The target is the DUF4440 domain-containing protein of Halioxenophilus aromaticivorans.

Target sequence: MVQQVINAVEVATNQLDPHALGAMMADDVVIELNINMLGQQQVVSPNKDEYIEVLSQAWTHFEGYQYQRTETDIDLHEDRAVVRAKVRESMVINGQKVAGTSSEEVEIRLVGGEPKITHVVGFSSL

Starting nanobody, numbered sequentially like the target: EVQLVESGGGLVQAGGSLRLSCVASGIDNSINFMAWYRQPPGNERDWVATIFLSSTKYADSVKGRFTVSRDNAKNTLYLQMNSLEPEDTATYYCWDFLLQIWGQGTLVTVSS

All structures and effects on binding described here are computed estimates, untested by experiment.

## Variant 1: F52→Y

Carrying F52→Y, the binder is predicted to bind no differently from the starting design, which remains the incumbent. In CDR2, F52 rests against target V44, P46 and V54, a nonpolar patch. Tyrosine keeps V44 and P46 but loses V54, which binder N32 now touches instead. The added hydroxyl finds no hydrogen-bond partner on the target and appears to offer no advantage here.

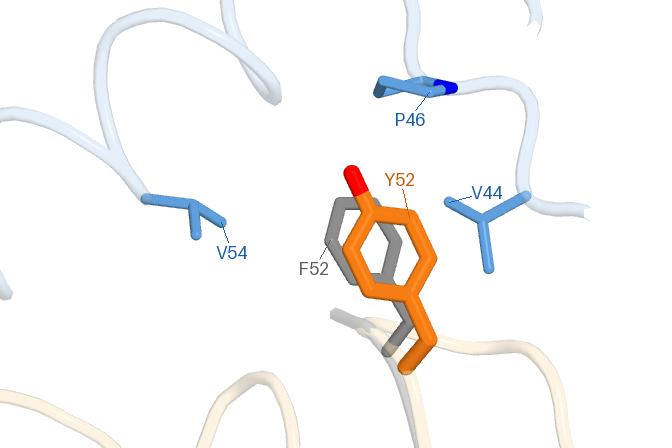
F52→Y beside target V44, P46 and V54, with the old side chain gray, the new one orange and target residues blue. Only one of the repeated predictions is pictured each time, with dashes for its possible hydrogen bonds; the description keeps to bonds found in a majority of the models.

## Variant 2: N29→F/N32→P/L53→F

N29→F/N32→P/L53→F is expected to make the binder neither tighter nor looser, and the incumbent stays. In CDR1, binder N29 and N32 hydrogen-bond to target H61 and Q57, respectively. F29 has no lasting target contact, while P32 touches Q57 but cannot donate a hydrogen bond. In CDR2, F53 adds target E53 to the E50 and V54 contacts of leucine. Gains may offset losses, but the substitutions cannot be judged separately.

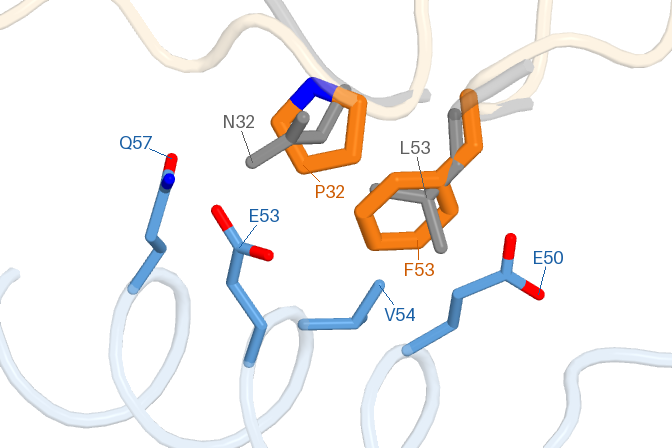
L53→F and N32→P with target E50, E53, V54 and Q57.

## Variant 3: L53→V

Predicted binding improves after L53→V, and this variant becomes the incumbent. Leucine lies against target E50 and V54, whereas the shorter valine reaches only E50. Its neighbor, binder S54, gains a hydrogen bond to E50. The smaller side chain may let CDR2 settle where the serine can meet the carboxylate, a polar interaction that could outweigh the lost nonpolar contact.

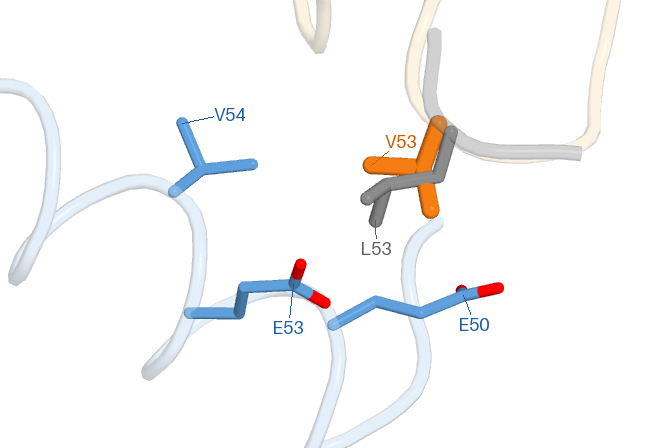
L53→V with target E50, E53 and V54.

## Variant 4: D28→G

Introducing D28→G leaves the predicted affinity unchanged, so it is not kept. Neither aspartate nor glycine at this CDR1 position makes a persistent contact with the target. Removing the charge and freeing the backbone seem to matter little at a site outside the contact surface.

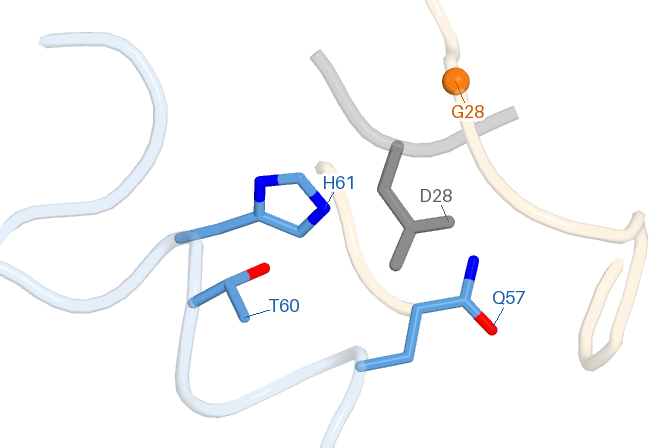
D28→G with target Q57, T60 and H61.

## Variant 5: N29→D

Bearing N29→D, the binder is expected to bind more strongly, and the substitution is carried forward. In the incumbent's model, N29 no longer holds the target contacts it had at the start. Aspartate lies against target Q57 and hydrogen-bonds to target H61. A carboxylate is a strong acceptor and a plausible partner for a histidine NH. Farther away, binder Q100 gains contact with target I93 and binder W102 with target M37, so the benefit may not be wholly local.

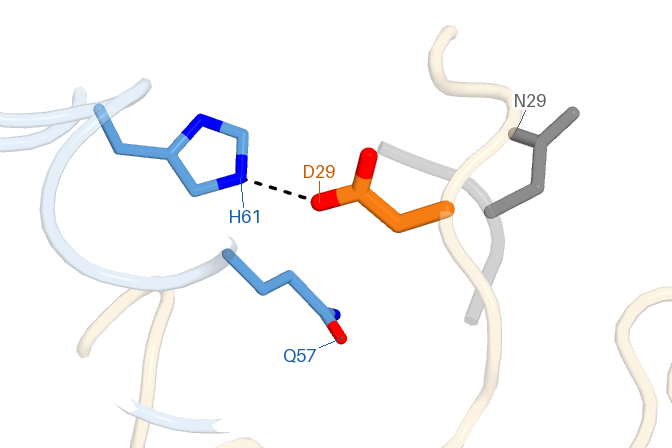
N29→D with target Q57 and H61.

## Variant 6: Q100→M

The predicted effect of Q100→M is stronger binding, and the variant becomes the incumbent. In CDR3, glutamine leans on target I93, while methionine only grazes target I93, V98 and L126. These neighbors are all hydrophobic, so a flexible nonpolar chain may suit them better than an amide, which is costly to remove from water. Such faint contacts do not establish the reason, however.

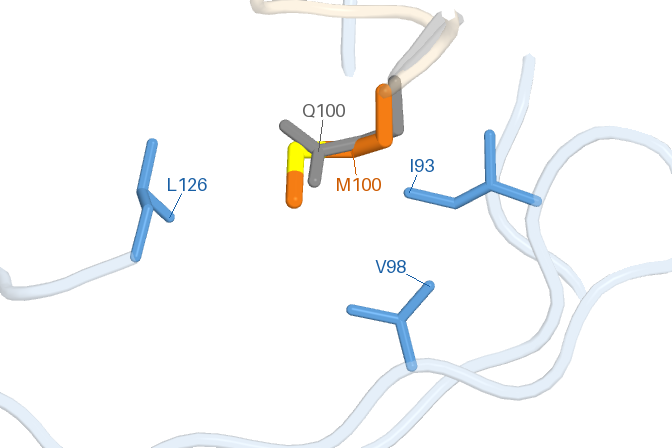
Q100→M with target I93, V98 and L126.

## Variant 7: W95→Y

With W95→Y, the binder is no different in computed strength from the incumbent, which is retained. Both rings, at the base of CDR3, touch target M37, so the smaller aromatic seems able to do the same job. Binder M100 also sits more firmly against target I93 and V98, without a clear predicted benefit.

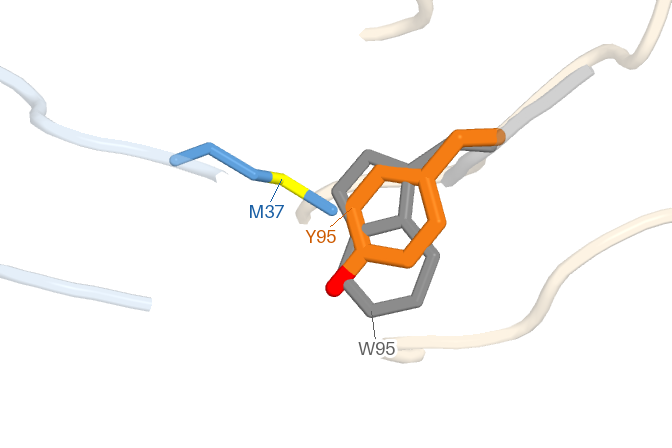
W95→Y with target M37.

## Variant 8: F97→Y

F97→Y is predicted to leave binding neither tighter nor looser, and it is set aside. In CDR3, F97 nestles against target M37 and L126. Tyrosine preserves both contacts and adds a hydrogen bond to target Q42. That bond may merely repay the cost of taking the hydroxyl out of water.

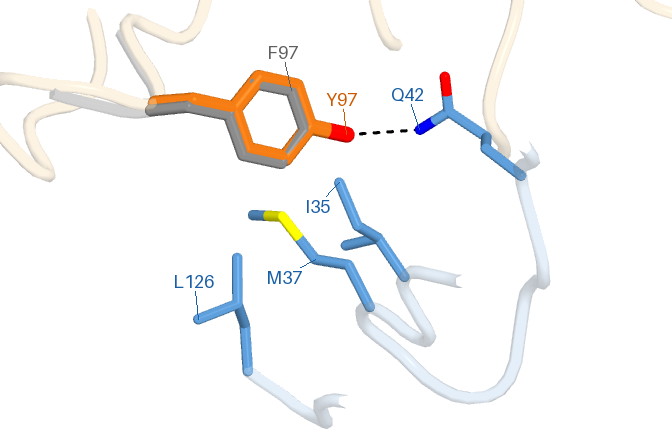
F97→Y with target I35, M37, Q42 and L126.

## Variant 9: F52→L

Modeled binding remains comparable after F52→L, and phenylalanine stays. Leucine covers the same target V44, P46 and V54 and also reaches target E50, to which binder S55 and the backbone of binder S54 gain hydrogen bonds. Elsewhere, binder I27 loses target H61 and binder L98 loses target V54. Taken with the tyrosine variant, this suggests that the patch accepts various sizable, largely nonpolar side chains.

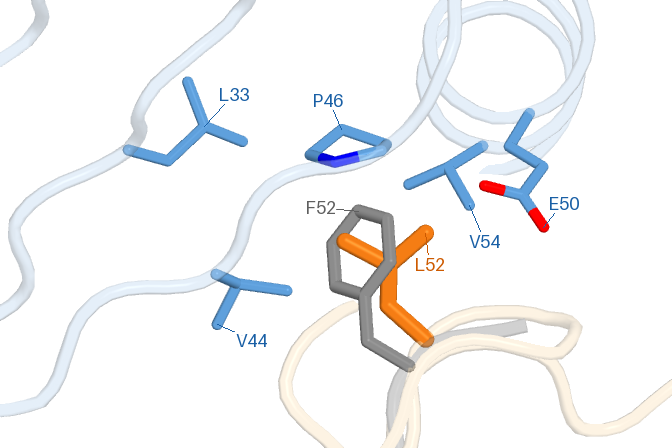
F52→L with target L33, V44, P46, E50 and V54.

## Variant 10: W95→L

Introducing W95→L has no clear effect on predicted affinity, and the incumbent stands. Leucine touches target M37 as tryptophan does, although binder L98 slips away from target V54. Aromaticity thus appears dispensable for this contact with the methionine.

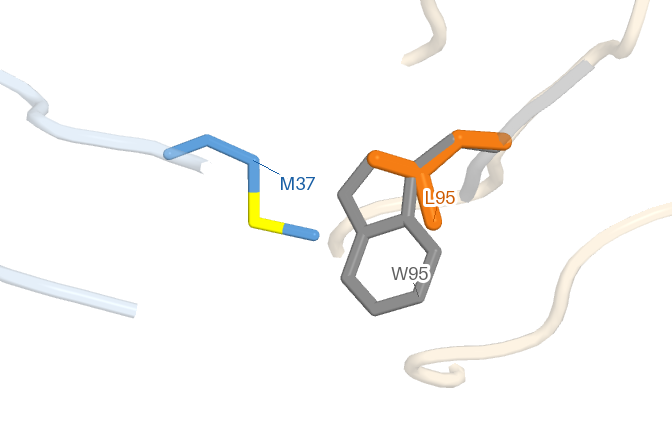
W95→L with target M37.

## Variant 11: N32→L/K57→L/W95→Y

Bearing N32→L/K57→L/W95→Y, the binder is predicted to bind more strongly, and all three substitutions enter the incumbent. Binder N32 hydrogen-bonds to target E53 and Q57; leucine gives up these bonds and lies along the helix against E53, V54 and Q57. In CDR2, binder K57 only brushes target V43, whereas leucine settles against target Q42. Binder position 95 shifts its contact from target M37 to L38.

The surroundings adjust too. Binder F33 gains target M37 and L126, binder Y37 exchanges its packing against M37 for a hydrogen bond to that residue's backbone, and binder R45 and W47 lose backbone hydrogen bonds with target Q40. Better nonpolar fit may explain the gain. W95→Y alone is predicted to be neutral, which points toward the leucines or the combination, but neither leucine is tested separately.

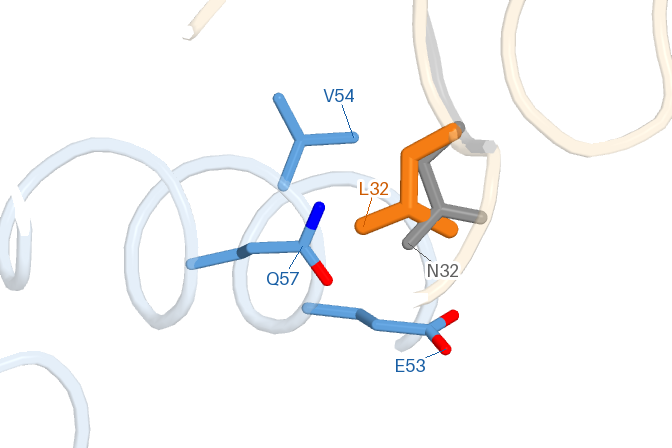
N32→L with target E53, V54 and Q57.

## Variant 12: L99→Y

The expected effect of L99→Y is weaker binding, so the incumbent is kept. In CDR3, L99 rests against target H61. Tyrosine retains that contact and adds a hydrogen bond to the histidine, but binder I27 loses its hold on H61 and binder D29 its hydrogen bond to target Q57. The larger ring may be hard to accommodate where CDR1 and CDR3 converge on the target helix.

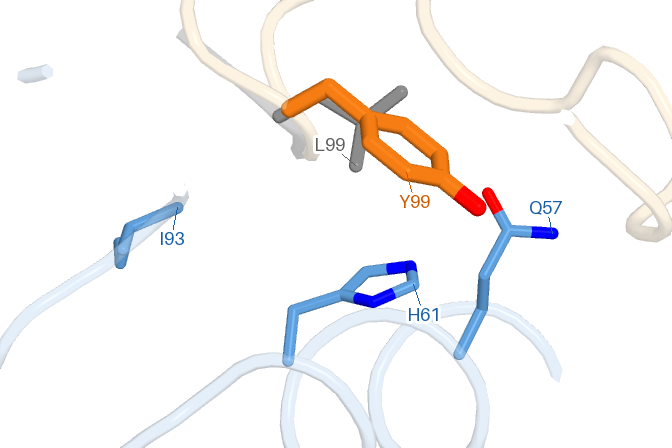
L99→Y with target Q57, H61 and I93.

## Variant 13: L99→A

Carrying L99→A, the binder is expected to bind about as well as the incumbent, and leucine stays. Even alanine reaches target H61. The same contacts of binder I27 and D29 disappear as with tyrosine, so their loss alone cannot explain that variant's predicted weakening. The bulk or polarity of tyrosine is the more plausible cause.

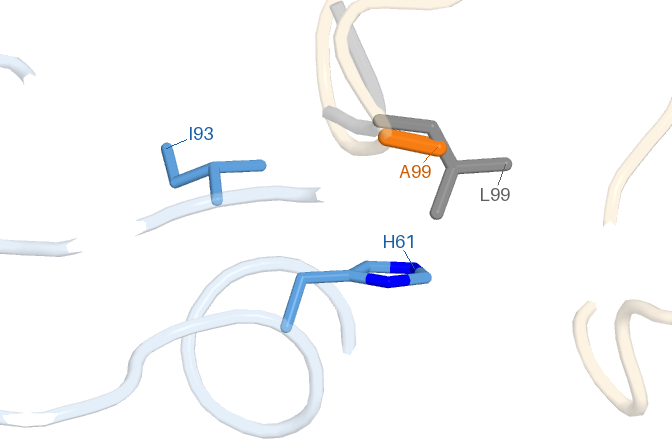
L99→A with target H61 and I93.

## Variant 14: T50→I

T50→I is predicted to make the binder looser than the incumbent, and it is dropped. In CDR2, threonine scarcely reaches target Q42, whereas isoleucine presses against target I35, M37 and Q42. Binder W47 gains contact with M37 and a hydrogen bond to target Q40. However, binder F33 loses target M37 and L126, and binder Y37 loses its hydrogen bond to the M37 backbone. Although isoleucine suits a hydrophobic surface, here it seems to displace interactions worth more than its own.

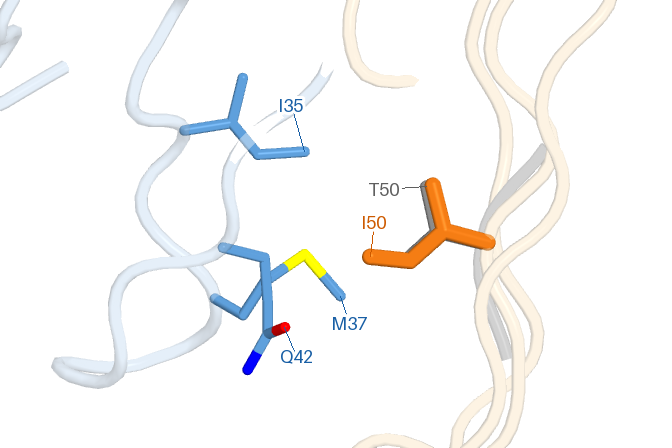
T50→I with target I35, M37 and Q42.

## Variant 15: D29→F/F97→G/L99→Y

Predicted binding deteriorates sharply after D29→F/F97→G/L99→Y, and none of them is kept. F29 touches target Q57 but cannot reproduce the aspartate's hydrogen bonds to Q57 and H61. Glycine forfeits the contacts of F97 with target M37, L38 and L126, and binder F33 also loses L126. Y99 stays against H61 and gains a backbone hydrogen bond with target N94. Since L99→Y alone does less harm, stripping the hydrophobic contacts or the polar anchor probably adds to the damage, in unknown shares.

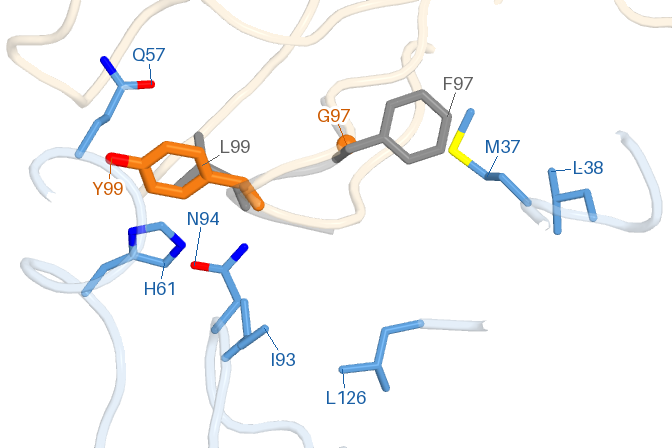
L99→Y and F97→G with target M37, L38, Q57, H61, I93, N94 and L126.

## Variant 16: D29→E

Introducing D29→E leaves the expected affinity unchanged, and aspartate is retained. Glutamate keeps the hydrogen bonds to target Q57 and H61 and also lies against the histidine, while binder I27 loses contact with it. The carboxylate appears to matter more than the length of the chain bearing it.

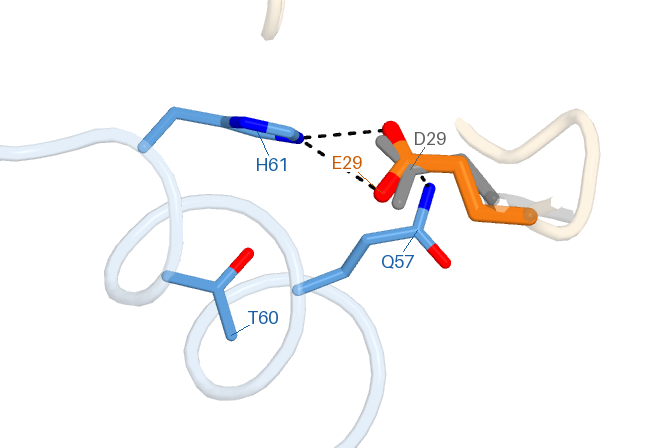
D29→E with target Q57, T60 and H61.

## The final design

The best design is variant 11, which carries N29→D/N32→L/L53→V/K57→L/W95→Y/Q100→M. It is predicted to bind far better than the starting nanobody, with a confidently modeled interface.

Final sequence: EVQLVESGGGLVQAGGSLRLSCVASGIDDSILFMAWYRQPPGNERDWVATIFVSSTLYADSVKGRFTVSRDNAKNTLYLQMNSLEPEDTATYYCYDFLLMIWGQGTLVTVSS

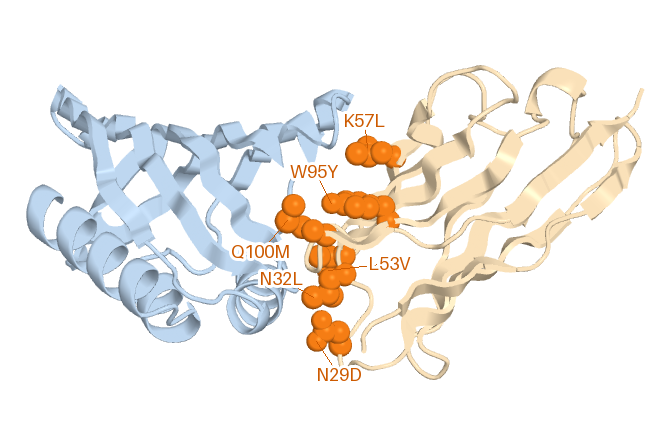
The whole final complex, with the target pale blue, the binder pale orange and the side chains that differ from the start as orange spheres.

## What the target wants from a binder

The predictions favor nonpolar coverage of target I35, M37, L38 and L126, shared among binder F33, Y37, Y95, F97 and W102. Position 97 works with phenylalanine or tyrosine, and position 95 accepts an aromatic or leucine. Binder position 52 can cover target V44, P46 and V54 with phenylalanine or leucine, while methionine is preferred to glutamine at binder 100, beside target I93 and V98.

Along the target helix, the models favor an acidic residue at binder 29 for Q57 and H61, and valine at binder 53 with the adjacent serine bonded to E50. Leucines at binder 32, on this helix, and at binder 57, against target Q42, are supported only as part of a combination.

The predictions argue against isoleucine at binder 50, tyrosine at binder 99, and removing the ring at 97 together with the acid at 29. An added contact or hydrogen bond is no assurance of stronger predicted binding, particularly when it unsettles the neighboring side chains.